# Redesigning a nanobody against an acylphosphatase

The target, acylphosphatase from a Deltaproteobacteria bacterium: MRENDKKAFRFKVTGRVQGVAYRYYAQKKANELGVNGWIRNLSDGSVEGVVEGEEDAAIGFITWCKEGPRMAIVESIDIEPIEVEGFTEFSIKS

The starting nanobody, numbered sequentially like the target: QVQLVETGGGLVQPGGSLRLSCTASGFISSSNLATWYRQAPGKQRELVAVIIGRDGLTNYTDSVRGRFTISRDNTKNMVYLQMNSLKPEDTAVYYCNVASASSWGQGTQVTVSS

All the structures and binding effects described here were computed, not measured.

## D55E

We begin in the binder's CDR2, where Asp55 had no steady contact with the target. Its replacement by glutamate was predicted to be strongly deleterious, and no reliable pose emerged. The contacts did not explain why.

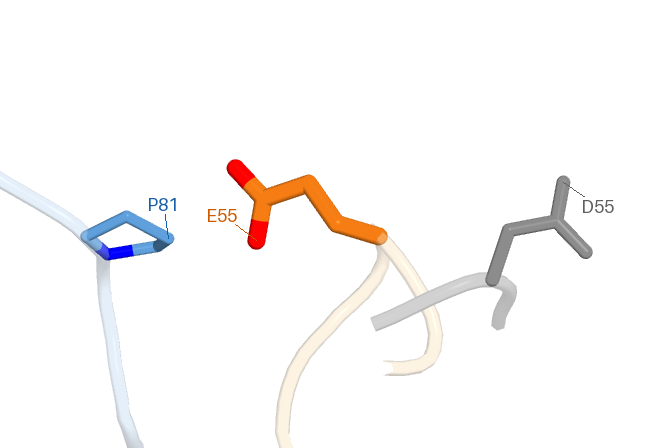
D55E overlaid on the earlier pose near target Pro81, with the old side chain gray, the new one orange and target residues blue. Throughout, dashed lines are the polar contacts of just the one model drawn; the text follows the consensus of the predictions, so the two can differ.

## A99Y and A101S

In CDR3, Ala99 packed against the target's Ile77 and hydrogen-bonded to it backbone to backbone, while Ala101's backbone bonded to target Lys66. With tyrosine and serine there, predicted affinity decreased sharply, and the binder could not be placed with confidence. Tyrosine may have crowded the backbone pairing, but neither replacement was tested alone.

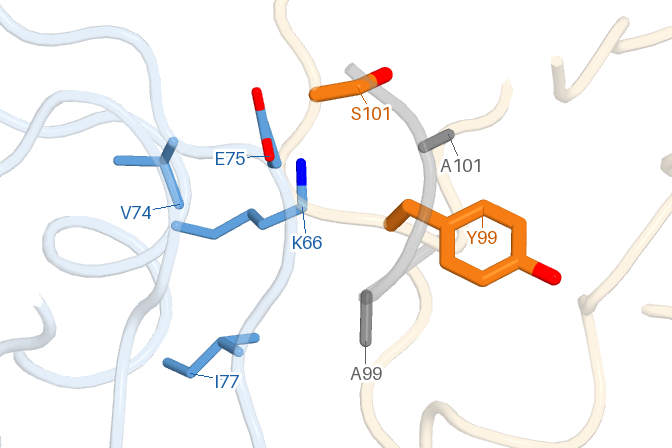
A99Y and A101S overlaid on the earlier pose, with target Lys66, Glu75 and Ile77.

## S31V and I52L

Ser31 in CDR1 grazed the target's Asp78 and Ile79, and Ile52 in CDR2 sat against target Phe9, Ile59, Ile62 and Ile79. The valine and leucine design came out far behind in the prediction, without a dependable pose. Leucine branches differently from isoleucine and might have fitted this hydrophobic patch poorly, though Val31 could also have been responsible.

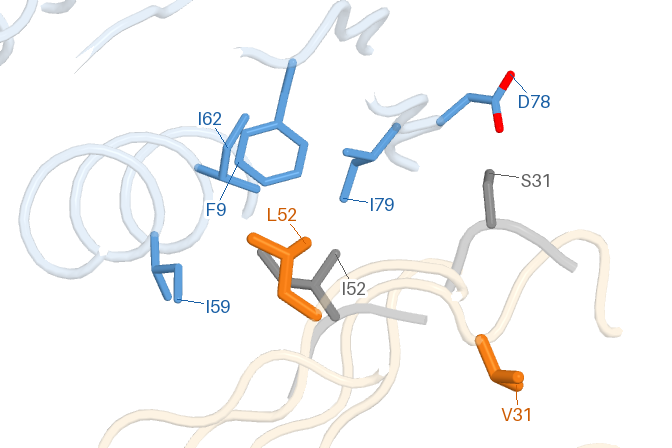
S31V and I52L with target Phe9, Ile59, Ile62, Asp78 and Ile79.

## S29G and S102E

Ser29 in CDR1 made no lasting contact, while Ser102 in CDR3 rested on the target's Glu75. Glycine and glutamate together were predicted to weaken binding greatly, leaving the pose uncertain. Repulsion from Glu75 or a looser CDR1 could have contributed.

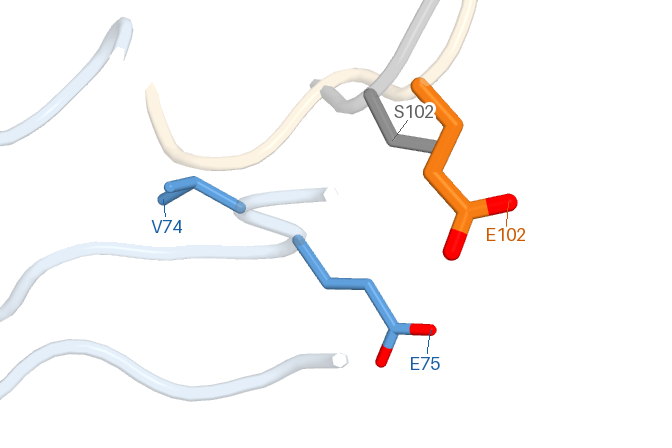
S102E overlaid on the earlier pose beside target Val74 and Glu75.

## L33M and I52L

Next, the replacement of Ile52 on the hydrophobic patch was paired with one at CDR1's Leu33, which lay against target Lys66 and Ile77. This design was predicted to bind worse. Met33 reached target Ile62, Thr63, Lys66 and Ile79 but not Ile77, and Leu52 lost Ile79. Shape, then, seemed to matter as well as hydrophobicity.

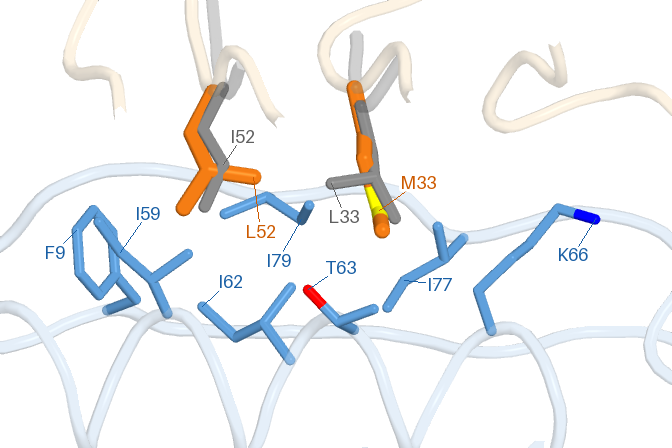
L33M and I52L among target Phe9, Ile62, Lys66, Ile77 and Ile79.

## L57K and N59K

In CDR2, Leu57 touched the target's Lys7, Phe9, Glu55 and Ile59, and Asn59 touched target Asp56 and Ile59. Lysines at both positions were predicted to be highly deleterious, and gave no trustworthy pose. Despite the nearby acids, a positive charge beside target Lys7 and Phe9 may have been costly.

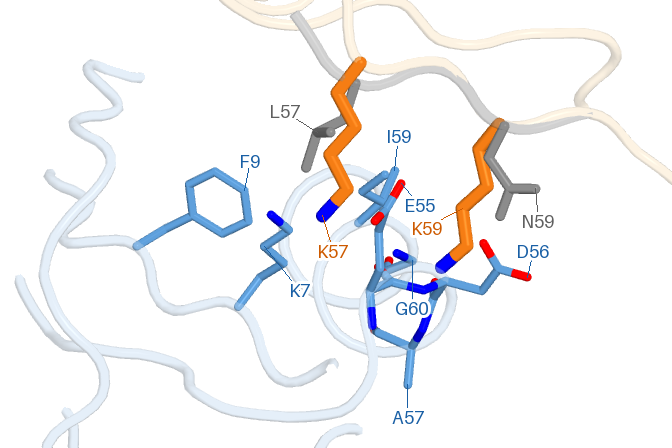
L57K and N59K overlaid on the earlier pose, with target Lys7, Phe9, Glu55, Asp56 and Ile59.

## L33P

Here only the binder's Leu33, the neighbor of target Lys66 and Ile77, was replaced. With proline, predicted affinity decreased steeply and no convincing complex formed. Proline reaches less far and constrains the backbone, so both packing and loop shape may have suffered.

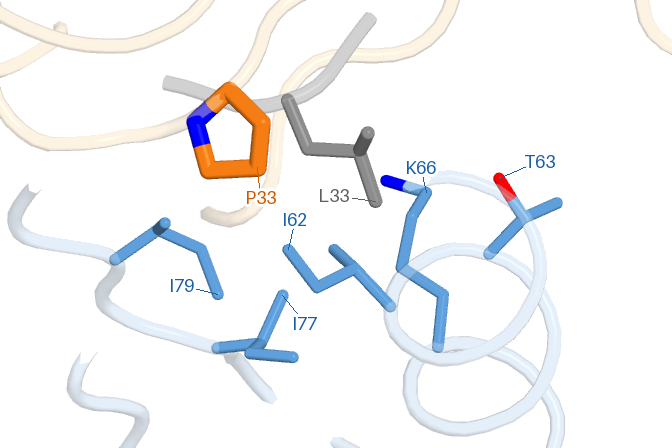
L33P with target Ile62, Lys66, Ile77 and Ile79.

## S29K and N59H

The binder's uninvolved Ser29 became lysine, and Asn59, against target Asp56 and Ile59, became histidine. This design came out ahead in the prediction and became the incumbent, the best so far. His59 hydrogen-bonded to the target's Glu55 and Asp56 and packed against them and Ile59. Lys29 found no steady partner, and binder Ser102 left target Glu75. A polar ring plausibly suited this partly acidic, partly hydrophobic helix, although the pair did not isolate it.

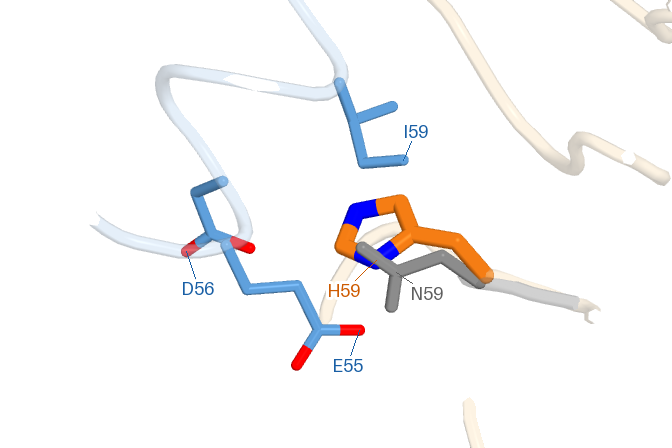
N59H near target Glu55, Asp56 and Ile59, with the old binder overlaid on the new pose.

## A99H

In the incumbent, CDR3's Ala99 only brushed the target's Lys66 and Glu75. Histidine was predicted to be neutral and was not kept. It brushed the same residues, apparently adding bulk without useful contact.

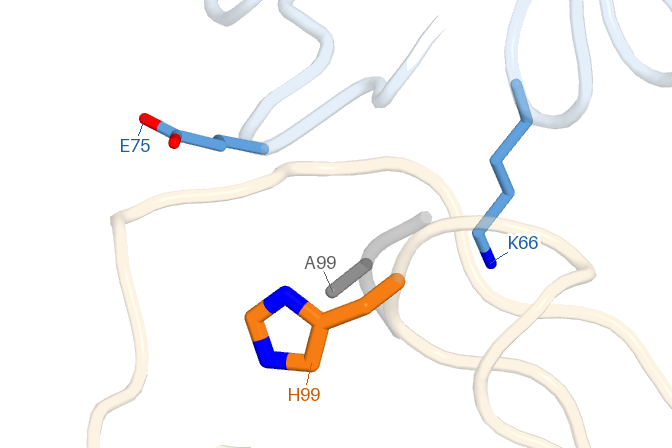
A99H beside target Lys66 and Glu75.

## I52T

The binder's Ile52 now lay on target Phe9, Ile62 and Ile79. Threonine was predicted to weaken binding severely, and no credible pose remained. It retains isoleucine's branching but is smaller and polar, which suggests that this patch needed a full hydrophobic side chain.

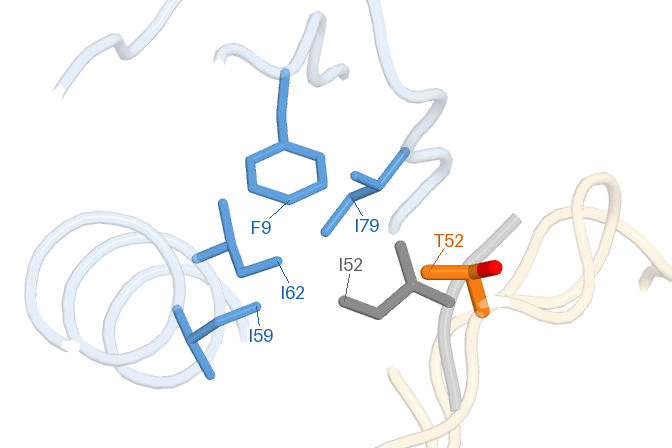
I52T overlaid on the earlier pose, with target Phe9, Ile59, Ile62 and Ile79.

## H59N

This design returned the binder's His59, bonded to target Glu55 and Asp56, to asparagine while keeping Lys29. It was predicted to bind much worse than the incumbent, with an unresolved pose. Lys29 alone therefore did not sustain the earlier gain, and histidine's hydrogen bonds and packing probably mattered.

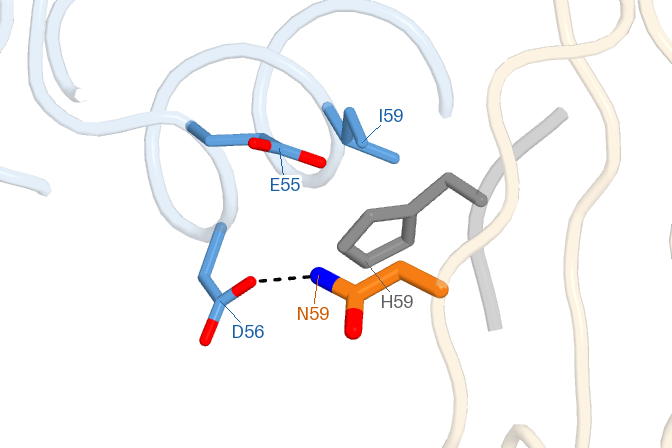
H59N with target Glu55, Asp56 and Ile59.

## N97D

Asn97 in CDR3 hydrogen-bonded to the target's Lys66. With aspartate, predicted affinity was essentially unchanged, so the incumbent stayed. Asp97 formed a salt bridge with Lys66, and binder Lys29 and Ser100 met target Glu75, but binder Leu33 lost Ile79. These changes may have cancelled, or the cost of shedding water may have offset the new charge pair.

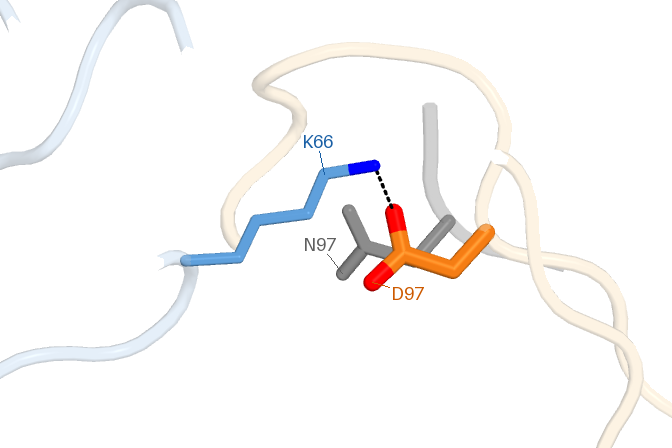
N97D beside target Lys66.

## L33W

The binder's Leu33, now against target Ile62, Lys66 and Ile79, became tryptophan. The design came out behind in the prediction. Trp33 touched Lys66, Ile77 and Ile79, but both it and binder Ile52 were out of contact with Ile62. The large ring may have wedged the surfaces apart.

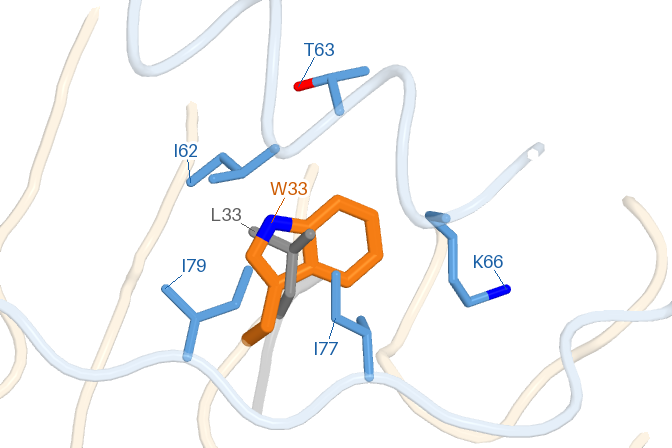
W in place of L at position 33 (L33W), among target Ile62, Lys66, Ile77 and Ile79.

## S31D and N32L

These CDR1 residues lined a target strand. Ser31 bonded to the backbone of Ile77, while Asn32 bonded to Asp78, Glu80 and the backbones of Ile77 and Ile79. Aspartate and leucine were predicted to be very deleterious, and the pose became unreliable. Leucine's side chain cannot hydrogen-bond, and aspartate would face an acidic surface; either could have hurt.

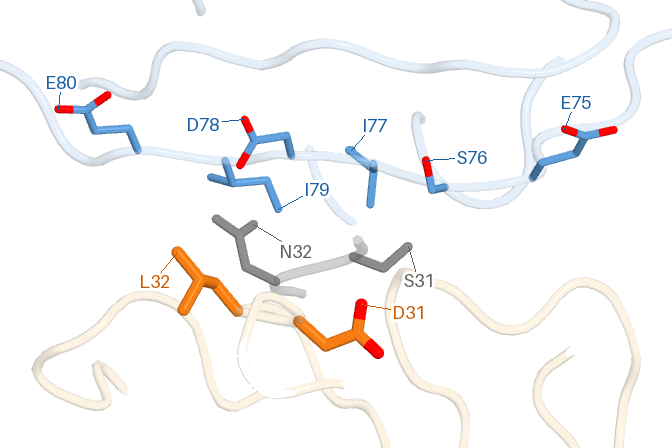
S31D and N32L along target Ile77, Asp78, Ile79 and Glu80.

## L57F

In CDR2, Leu57 was now packed only on the target's Phe9. Phenylalanine was predicted to strengthen binding, and this design became the incumbent. Phe57 spanned target Lys7, Phe9 and Pro81, so a broad aromatic face probably covered these strands better. Elsewhere, binder Lys29 reached target Glu75 and Ala99's backbone bonded to target Lys66, while binder Ile52 lost Ile62.

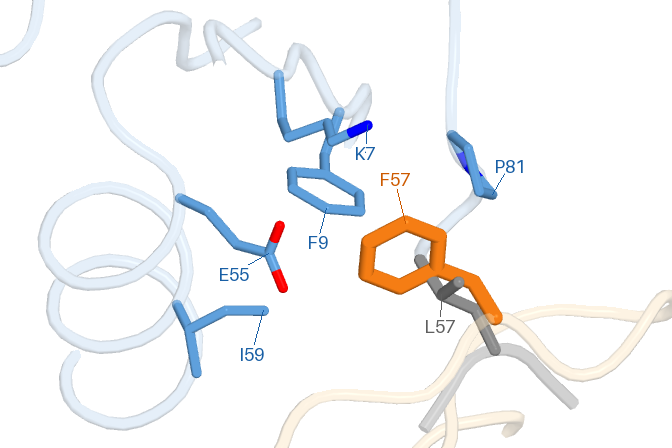
L57F with target Lys7, Phe9 and Pro81.

## K29N and R54Y

Lys29 in CDR1 formed a salt bridge with the target's Glu75, and Arg54 in CDR2 did likewise with Glu80. With asparagine and tyrosine, predicted affinity decreased. Asn29 bonded to Glu75's backbone and touched target Ser76, while Tyr54 kept a backbone bond to Glu80 and packed against it. Losing the salt bridges was the likely cost, though their shares could not be separated.

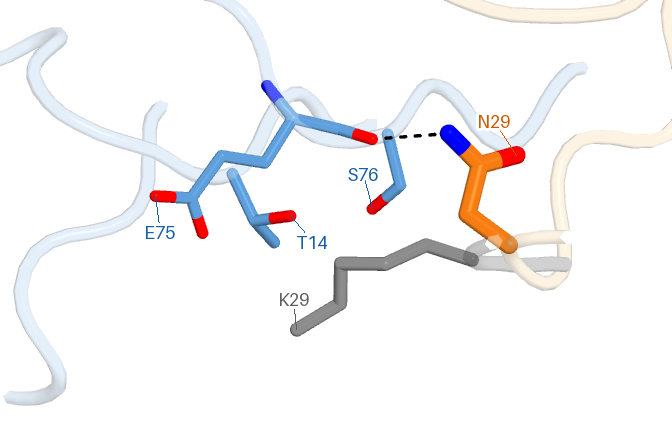
K29N near target Thr14, Glu75 and Ser76.

## L33S and S100G

The binder's Leu33 contacted target Ile62, Lys66, Ile77 and Ile79, whereas CDR3's Ser100 skimmed Lys66 and Val74. Serine and glycine at these positions were predicted to bind far worse. The pose shifted: Ser33 scarcely reached Lys66 and Ile77, Gly100 had no steady contact, and binder Lys29 and Asn32 let go of target Glu75 and Asp78. Lost hydrophobic packing was a plausible cause, though glycine may have contributed.

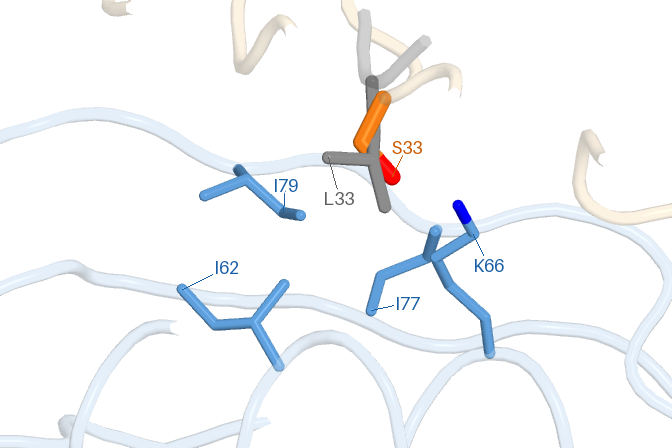
L33S with target Ile62, Lys66, Ile77 and Ile79.

## V50I and T58V

In CDR2, Val50 and Thr58 made only glancing contact with the target's Ile59 and Glu55, respectively. Isoleucine and valine together were predicted to be beneficial and were kept. Ile50 packed against Ile59, perhaps filling a gap, while Val58 stayed peripheral; neither was tested alone. Binder Leu47 met target Thr63, Phe57 met Glu55, and Ala99 regained its backbone pairing with Ile77, although binder Lys29 lost Glu75 and Leu33 lost Ile62.

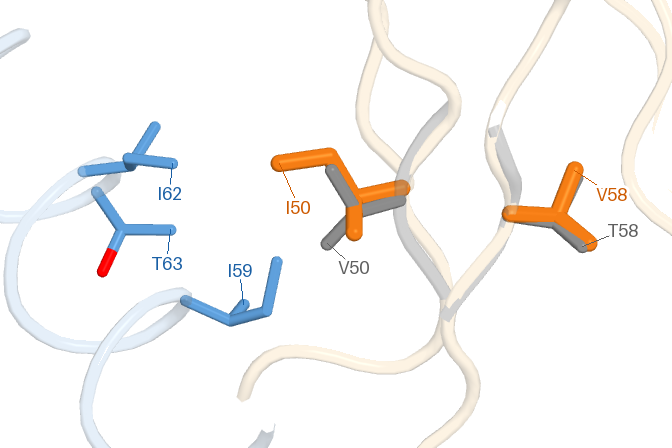
V50I and T58V near target Ile59, Ile62 and Thr63.

## The resulting design and the target's preferences

That last design was the best overall. Carrying S29K, V50I, L57F, T58V and N59H, it had a confidently modelled interface and was predicted to bind far better than the start.

Its sequence: QVQLVETGGGLVQPGGSLRLSCTASGFIKSSNLATWYRQAPGKQRELVAIIIGRDGFVHYTDSVRGRFTISRDNTKNMVYLQMNSLKPEDTAVYYCNVASASSWGQGTQVTVSS

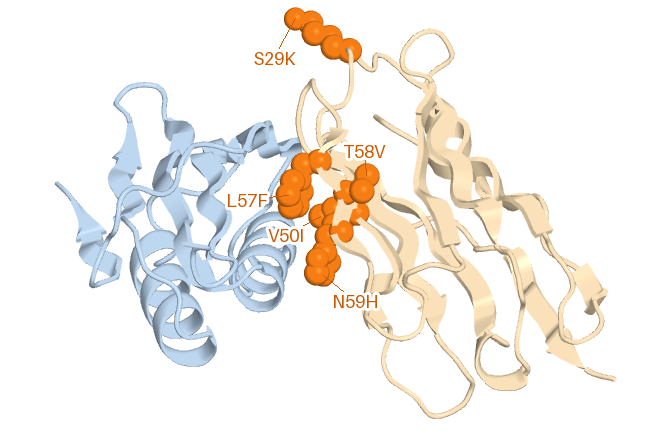
The final complex, with the target pale blue, the binder pale orange and side chains that differ from the start as orange spheres.

So what did this target want? The predictions favored well-fitted hydrophobic side chains between its helix and strands: binder Leu33 on Ile79, Ile52 on Phe9 and Ile79, and Ile50 on Ile59, with framework Leu47 on Thr63. They favored an aromatic ring at binder position 57, over target Lys7, Phe9 and Pro81, and histidine at 59, bonding to target Glu55 and Asp56.

Along the target strand from Ser76 to Glu80, the best model relied on polar partners: binder Asn32 for Asp78 and the Ile79 backbone, Arg54 for Glu80, and Ala99's backbone for Ser76 and Ile77. Binder Ala101's backbone held target Lys66.

On the binder, the predictions argued against proline or tryptophan at 33, threonine at 52, asparagine at 59 and glutamate at 55. Less certainly, since these came in pairs, they discouraged serine or methionine at 33, leucine at 32 or 52, and lysines at 57 and 59. A new salt bridge to target Lys66 brought no predicted gain, whereas closer packing accompanied every predicted improvement.